The target is the Activator of Hsp90 ATPase homologue 1/2-like C-terminal domain-containing protein from the unclassified Microgenomates group.

Target sequence, possibly a single domain: MKKTINYAVVIRVPIDKVWEALVDGKVIEQWGAGPAKMEARAGVDFSFWGGDIYGTNLSVKPMKELVQAWLTKGWKEPSRVVFRLEALKKGTRVRLSHSRLPEDEYEEIKKGWNHYFFEPMKVFLEEKYNQVEVEYH

Starting minibinder sequence: MNILEILRILLAAAYFLFDRLRDRSSAEEEEDEDEEEVEFEEDEEESVEDELFELSIEVVRMEQNGEEDEEAAQRVLMELFAALFEKLRQ

Modelled complex:
């Protein structure tokens, strides 16, 4: 029986900033998944954490949906990762679907999504853009 | 335009169509933030999405090799059409 990780988080910043944090390599490095290579274009390979996670972008719909093939060392086949974004009145909802996982890695990967990915990204974005934005000259 | 460019365009169209059909057929949104989903039903829609995923990977590999295998590209084209037809039939 295949298991799929479904996760959702609300990040209290505009959708274009959340999108940048998913697809702009410099922003990805800022929130903590560097060294990173990433370009928001279907057919282009990406990598995070210096190649610990790597794969290929399969479909890119700006500020709406990103479909990726994900691999790490020891995996025989790529897994499927889908991010879907929805603009809310007070932020952005990000939904994750991660399927085609090795069954024996499900629980560790599930915990890792929050600890290594969404929590750092949310903290970074909200500190940068929410409630403490002050213009300096 | 070569066959790999055609395949890429068709893959993009397939992803667009599947997104549109999913939005129409599923309106419920799950509010759980850290949910353990023990089972997803394996159904016909899930099987077609798996096939699209595998075909996408094959197209990327052919593009990265830089040399076209026309027989492999034609097979992938036919499989993509079959998957699209099956989805539209639903």
């Amino acid at each position: 029986m295949k298991k799929t990780i479904n996760y959702a988080v609300v990040i209290r910043v505009p959708i274009d900033k959340v999108w940048e944090a998913l697809v702009d390599g410099k922003v990805i490095e800022q929130w903590g998944a560097g060294p990173a290579k990433m370009e928001a274009r279907a057919g282009v390979d990406f990598s995070f954490w210096g190649g610990d996670i790597y794969g290929t972008n399969l479909s890119v719909k700006p500020m709406k949906e990103l479909v990726q093939a994900w691999l790490t060392k020891g995996w025989k086949e790529p897994s499927r990762v889908v991010f879907r974004l929805e603009a809310l009145k007070k932020g952005t909802r990000v939904r994750l679907s991660h399927s085609r996982l090795p069954e024996d890695e499900y629980e560790e990967i599930k915990k890792g999504w929050n600890h290594y990915f969404f929590e750092p990204m949310k903290v970074f974005l909200e500190e940068k853009y929410n409630q403490v934005e002050v213009e300096y000259h | 335009m070569n066959i790999l460019e055609i395949l890429r365009i068709l893959l993009a169209a397939a992803y667009f169509l599947f997104d549109r059909l999913r939005d129409r057929s599923s309106a419920e949104e799950e509010e759980d933030e850290d949910e353990e989903e023990v089972e997803f039903e394996e159904d016909e829609e899930e099987s077609v999405e798996d096939e699209l995923f595998e075909l996408s990977i094959e197209v990327v590999r052919m593009e990265q090799n830089g040399e076209e295998d026309e027989e492999a590209a034609q097979r992938v084209l036919m499989e993509l059409f079959a998957a699209l037809f099956e989805k539209l039939r639903q």

All structures and changes in binding described here are predictions, not measurements.

The first variant, E54G/V60A, is computed to be unfavorable against the starting design, which remains the parent. In the binder's second helix, Glu54 forms a salt bridge with target Arg100, and Val60 rests against target Thr56. The variant cannot be placed reliably on the target, so its contacts are unknown. Lost charge, reduced packing and glycine's tendency to loosen a helix could all contribute.

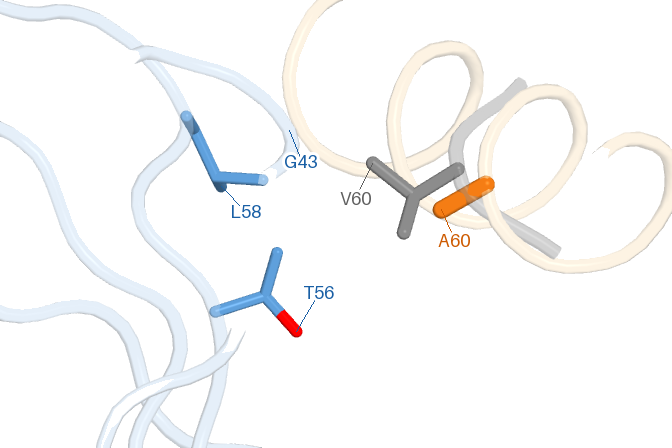
V60A laid onto the parent's pose, with the old side chain gray, the new one orange, and target Gly43, Thr56 and Leu58 blue. In every panel, a dashed line is a polar contact in that particular model; the text follows the consensus of the predictions, so the two can differ.

R22Y/E54R is also computed to be unfavorable. The parent's Arg22, in the first helix, pairs with target Glu65, a salt bridge that tyrosine cannot make. Arginine at binder position 54 would put a positive charge beside target Arg100. Both swaps plausibly spoil the charge match, though there is no dependable model of the complex to confirm it.

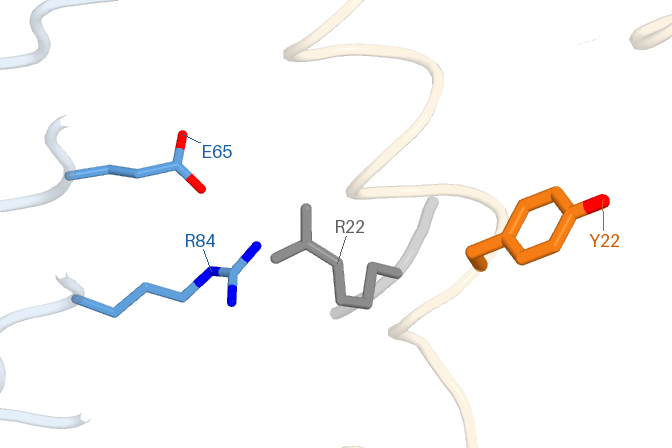
R22Y laid onto the parent's pose, with target Glu65 and Arg84.

The prediction for D19M/E39K is unfavorable. Asp19 in the binder's first helix forms a salt bridge with target Lys61, while the binder's loop residue Glu39 has no consistent partner. The variant's position is uncertain. Methionine cannot supply the acid for that bridge, but the charge reversal in the loop may matter too.

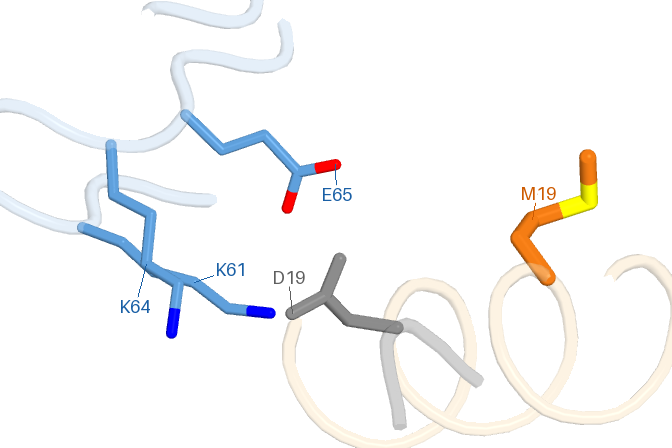
D19M laid onto the parent's pose, with target Lys61, Lys64 and Glu65.

Together, the second-helix swaps V60L/Q64K are computed to be unfavorable. In the parent, Val60 lies against target Thr56 and Gln64 hydrogen-bonds to target Asp45. Lysine is a reasonable partner for an aspartate, so leucine's extra bulk may be the difficulty, but the modelled arrangement is too uncertain to tell.

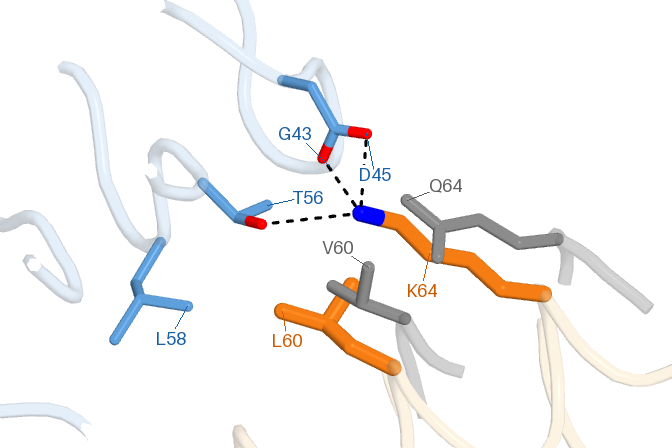
V60L/Q64K with target Gly43, Asp45, Thr56 and Leu58.

R22K/E35I is computed to be unfavorable as well. Lysine keeps the charge that binder Arg22 offers target Glu65, but lacks arginine's reach and broad hydrogen-bonding group. Isoleucine replaces a binder loop glutamate that has no lasting contact. No trustworthy placement emerges, and the cause stays open.

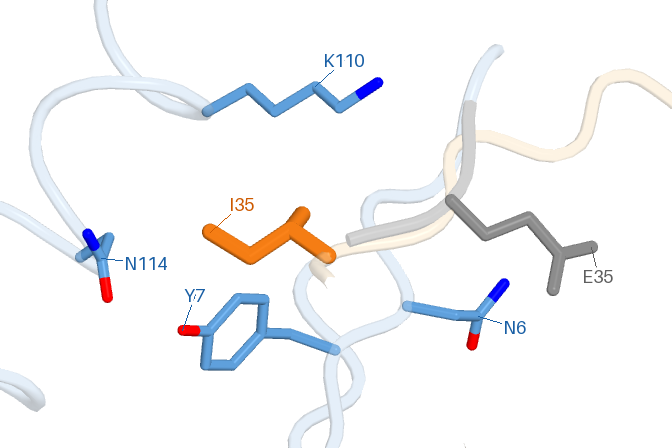
E35I laid onto the parent's pose, with target Asn6, Tyr7, Lys110 and Asn114.

For E29N/F53Y, the computed effect is unfavorable. The binder's loop residue Glu29 only grazes target Arg95, whereas Phe53 of the second helix nestles among target Leu58, Ala69, Pro78, Ser79, Arg80 and Arg100. An added hydroxyl might be hard to accommodate in that partly nonpolar site. This inference rests on the parent alone, since the variant does not dock convincingly.

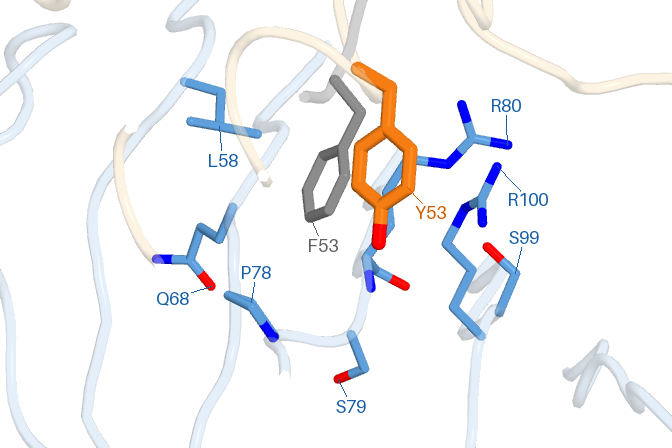
F53Y with target Leu58, Gln68, Pro78, Ser79, Arg80, Ser99 and Arg100.

E30D/E49R is computed to be unfavorable. Binder Glu30 sits in a loop without a regular partner, and Glu49 in the second helix has a backbone hydrogen bond with target Arg80. A new arginine there could repel Arg80, although the variant's contacts cannot be assigned with confidence.

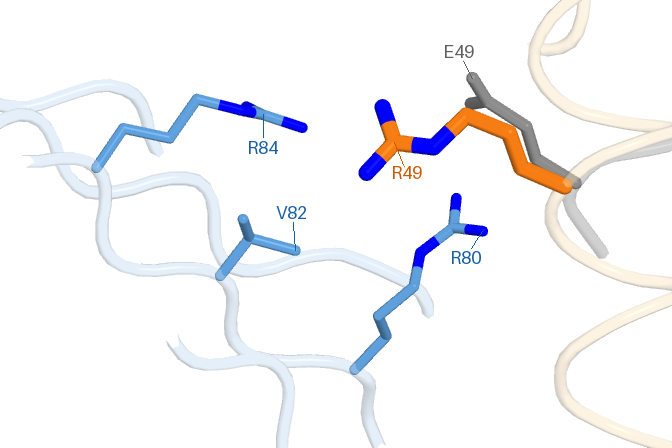
E49R laid onto the parent's pose, with target Arg80, Val82 and Arg84.

The loop variant E35S/E37Y is computed to be about neutral and is not kept. Binder Ser35 brushes target Val10, where the glutamate had no stable contact. At binder position 37, a faint touch on target Asn6 gives way to tyrosine packing against Tyr7 and Val9. The loop can thus reach this target strand, but the added packing brings no clear predicted benefit.

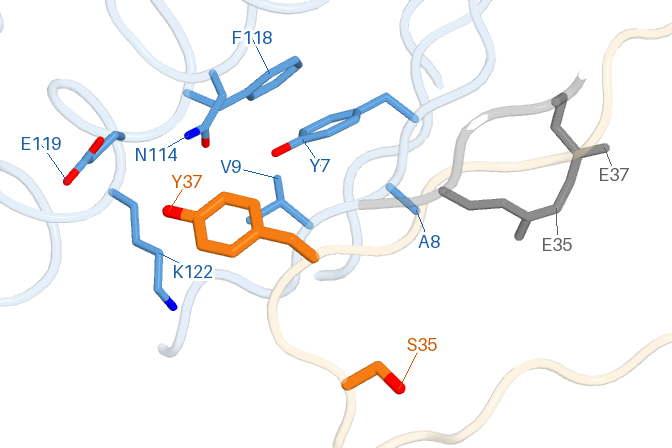
E35S/E37Y with the parent laid onto the new pose, showing target residues including Tyr7, Ala8, Val9 and Asn114.

E39F/Q64K is computed to be favorable and becomes the parent. In the binder's loop, Phe39 lightly touches target Asn6 and Tyr7, where Glu39 had no steady partner. Binder Lys64 turns the hydrogen bond with target Asp45 into a salt bridge. Elsewhere, binder Glu33 meets target Lys89, and binder Glu36 pairs with target Arg12. Q64K was also part of the unfavorable V60L/Q64K, so it does not guarantee a gain, and neither swap can take sole credit here.

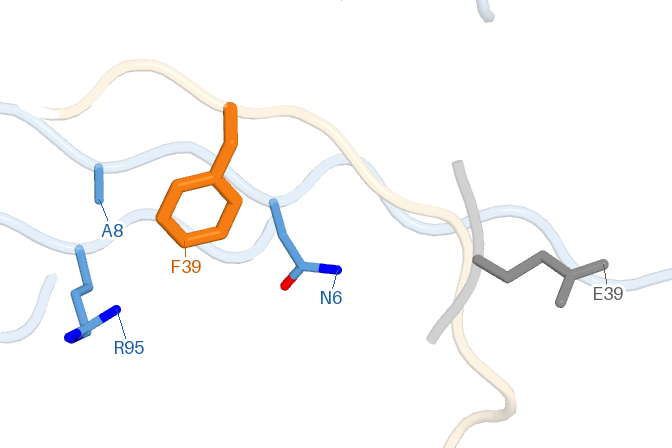
E39F with the parent laid onto the new pose, showing target Asn6, Ala8 and Arg95.

Adding E37G/D43E is computed to be favorable, and both swaps carry forward. Binder Glu37 only skimmed target Ala8 and Val9, but Gly37 makes a backbone-to-backbone hydrogen bond with Ala8. In the binder's strand, Asp43 was in marginal contact with target Lys2, and the longer Glu43 lies against target Met1.

The neighbors shift too. Binder Phe39 now packs against target Ile5 and Trp113, and binder Glu41 against target Lys3, while binder Glu33 leaves target Lys89. Glycine's flexibility may let the segment settle along the target's strand, though its share cannot be separated from that of Glu43.

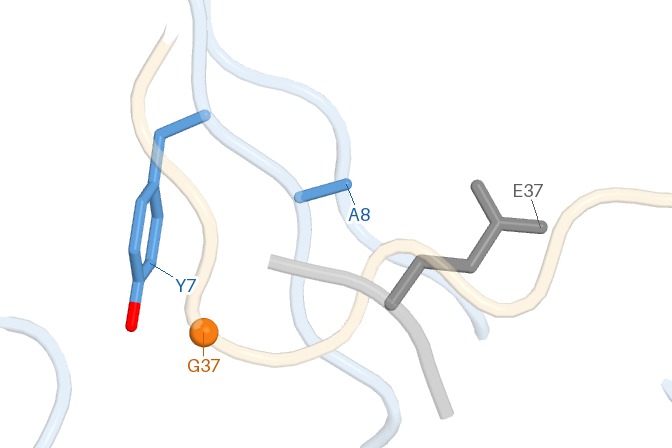
E37G with the parent laid onto the new pose, showing target Tyr7 and Ala8.

Against this parent, Y15I/G37M is computed to be unfavorable. In the binder's first helix, Ile15 keeps tyrosine's packing with target Ser59 and Val67 but loses the backbone hydrogen bond with Lys61. Binder Met37 trades the main-chain bond to target Ala8 for packing against Tyr7, Val9 and Asn114. Binder Ala12 gains contact with target Ser59, while binder Asp19 loses its bridges to target Lys61 and Lys64. The new packing apparently does not repay the lost polar interactions.

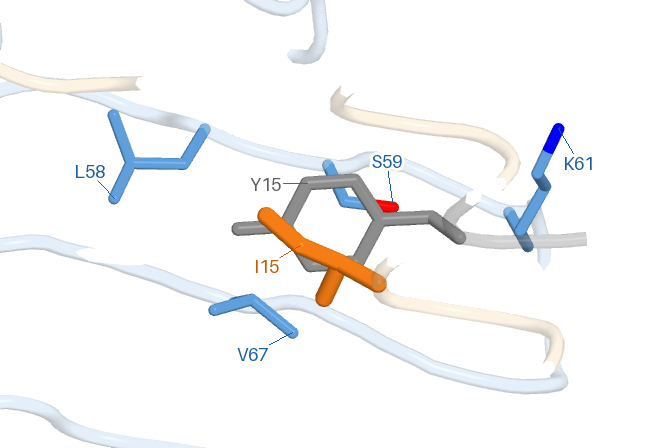
Y15I with target Leu58, Ser59, Lys61 and Val67.

The strand swaps E42T/E43S are computed to make little difference, so the parent stays. Like the glutamate it replaces, binder Thr42 pairs its backbone with target Thr4 and hydrogen-bonds to Asn6. Binder Ser43 gives up packing against target Met1 for glancing contact with Met1 and Lys2. Preserved strand pairing may be why the shorter side chains are tolerated.

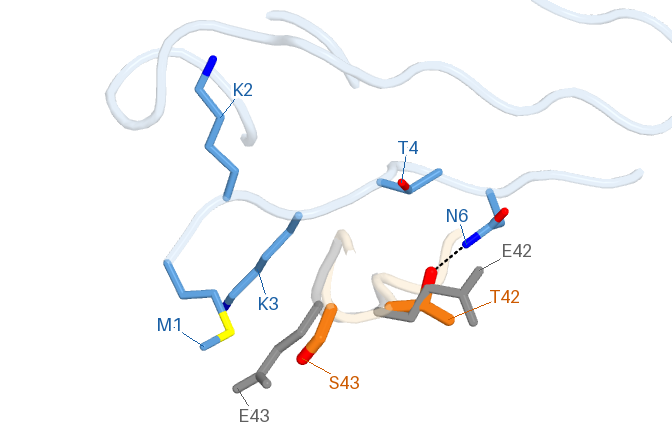
E42T/E43S with target Met1, Lys2, Lys3, Thr4 and Asn6.

F39E/E54M is computed to be strongly unfavorable. The parent's Phe39 sits between the target's strand and helix, against Ile5, Tyr7, Lys110, Trp113 and Asn114. Glutamate retains only Lys110, albeit with a salt bridge. Binder Met54 still lies along target Arg100 but cannot pair with its charge. New packing by binder Phe40 against target Tyr7 and Ala8 does not compensate. Vacating the aromatic site is a likely cost, and the lost Arg100 bridge may add to it.

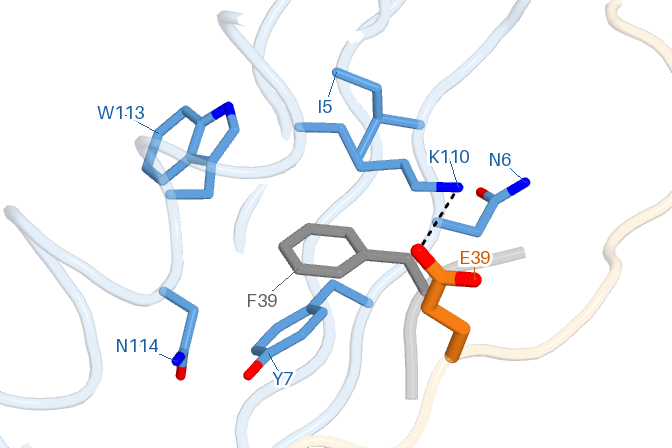
F39E with target Ile5, Asn6, Tyr7, Lys110, Trp113 and Asn114.

A strongly unfavorable result is also computed for E42T/E49I. Binder Thr42 keeps the bonds to target Thr4 and Asn6, and binder residue 49 scarcely reaches target Arg80 before or after, so local contacts do not explain the drop. Farther off, binder Tyr15, Asp19 and Arg22 lose interactions with target Lys61, Lys64 and Arg84, respectively. Since E42T was tolerated alongside E43S, suspicion falls on E49I, which might alter how the helices sit.

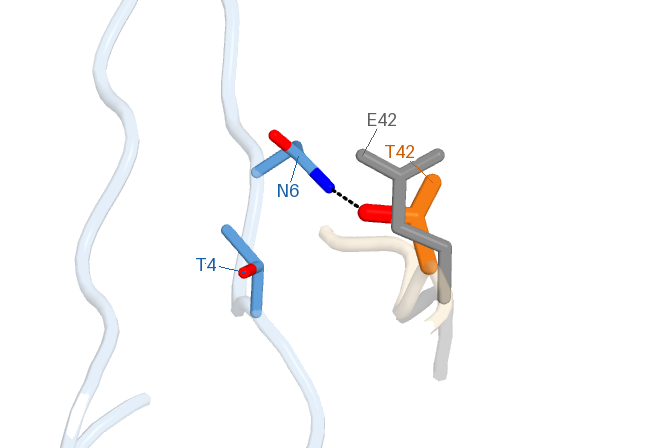
E42T with target Thr4 and Asn6.

Y15W/E41I is computed to be strongly unfavorable. Binder Trp15 reproduces tyrosine's contacts with target Ser59, Val67 and Lys61. In the binder's strand, Ile41 packs against target Lys3 and Ile5 and removes a like charge near Glu107, but forfeits Glu41's salt bridges to target Lys3 and Lys110. Binder Asp23 also loses its bridge to target Lys64. The missing charge pairs are a plausible cause, though the larger ring may contribute.

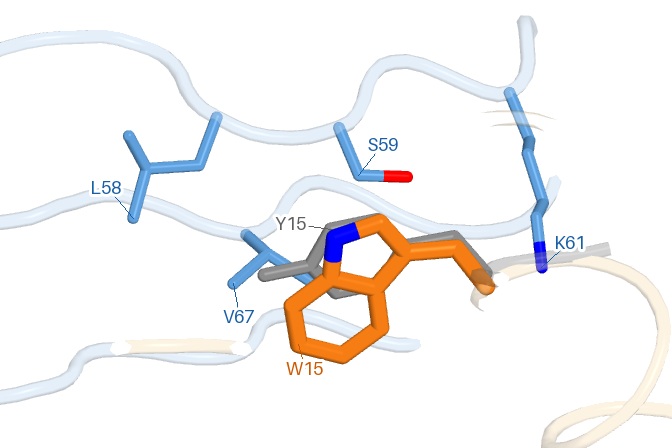
Y15W with target Leu58, Ser59, Lys61 and Val67.

With F16E/E42T the computed change is favorable, and this variant becomes the parent. Phe16 in the binder's first helix hardly reached target Lys61, whereas Glu16 forms a salt bridge with it. Binder Asp19 gains packing against the same lysine but loses its bridge to target Lys64. Binder Thr42 again preserves the bonds to target Thr4 and Asn6. E42T brought no gain in its earlier pairings, so the new acid is the likelier source, although F16E is not tested alone.

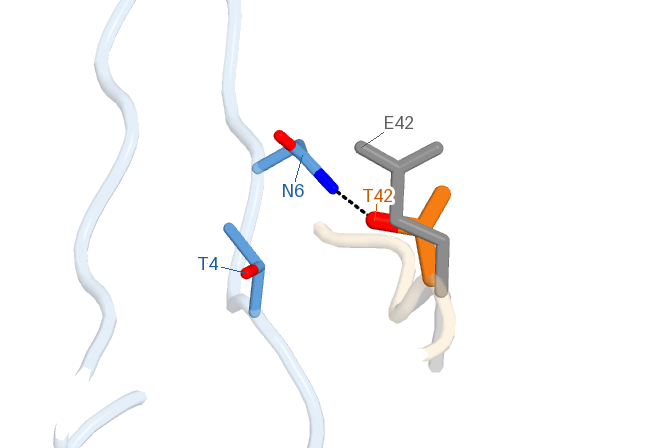
The E42T swap beside target Thr4 and Asn6.

R22W/I57V is computed to be strongly unfavorable. Binder Trp22 still packs against target Arg84 and avoids arginine's like-charge encounter there, but the salt bridge to target Glu65 disappears. In the binder's second helix, Ile57 spans target Leu58 and Pro78, while the shorter valine reaches only Pro78. Loosening both helices at once may explain the size of the loss.

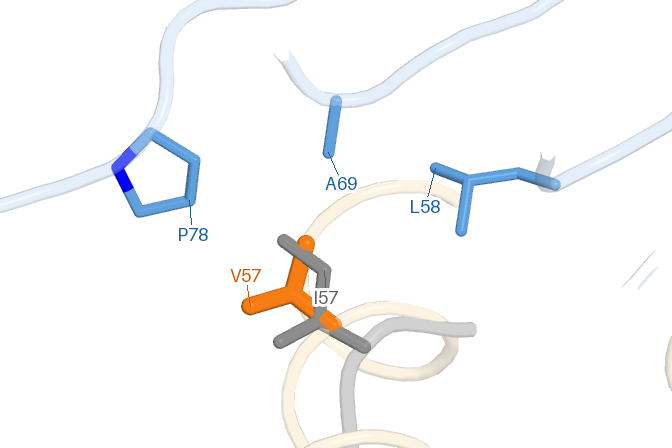
I57V with target Leu58, Ala69 and Pro78.

A12Q/R22W is computed to be unfavorable, leaving the parent in place. Position 12 in the binder's first helix has no persistent target contact as either alanine or glutamine. Binder Trp22 again lacks the bridge to target Glu65 and now only brushes Arg84, which pairs with binder Asp19 instead. Every variant replacing Arg22 fares worse, which suggests that arginine suits the site, though each also carries a second swap.

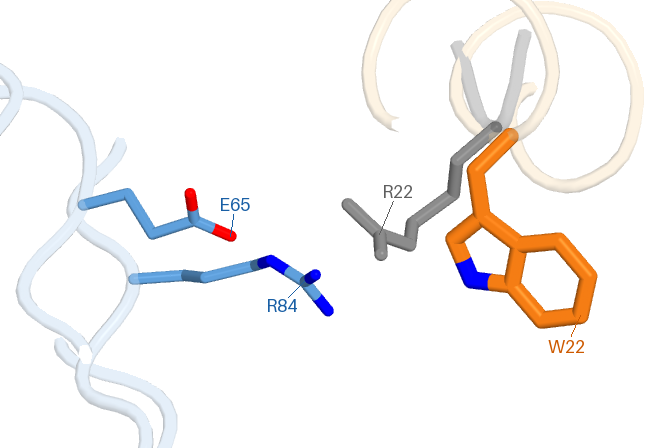
R22W with target Glu65 and Arg84.

The best design carries F16E/E37G/E39F/E42T/D43E/Q64K. It is computed to be far more favorable than the start, and its interface is modelled with confidence.

Final sequence: MNILEILRILLAAAYELFDRLRDRSSAEEEEDEDEEGVFFETEEEESVEDELFELSIEVVRMEKNGEEDEEAAQRVLMELFAALFEKLRQ

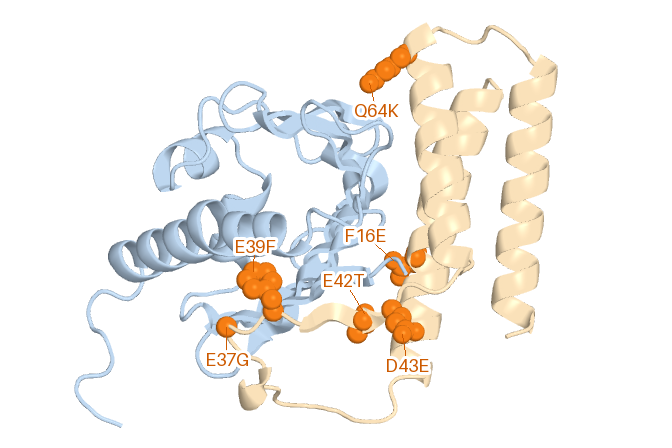
The whole final complex, with the target pale blue, the binder pale orange, and side chains that differ from the start as orange spheres.

The predictions favor a binder that runs an extended segment along the target's N-terminal strand. Binder Gly37, Phe40, Thr42 and Glu44 pair through their backbones with target Ala8, Asn6, Thr4 and Lys2, respectively. Glycine appears to suit binder position 37, while 42 accepts glutamate or threonine. The preferred segment places an aromatic ring at 39, against target Ile5, Tyr7 and Trp113, and an acid at 41, between target Lys3 and Lys110.

On the helices, the models favor binder Tyr15 against target Ser59 and Val67, and nonpolar Phe53, Ile57 and Val60 over target Thr56, Leu58, Ala69 and Pro78. Complementary charges surround this packing: binder acids at 16 and 19 for target Lys61, at 23 for target Lys64, and at 50 and 54 for target Arg100, with arginine at 22 for target Glu65 and lysine at 64 for target Asp45.

The predictions argue against exchanging these salt bridges for hydrophobic bulk, putting an acid at binder position 39, resizing the helices' packing residues, or replacing binder Glu49 with arginine or isoleucine. Because the swaps come in pairs, each single-position preference remains an inference.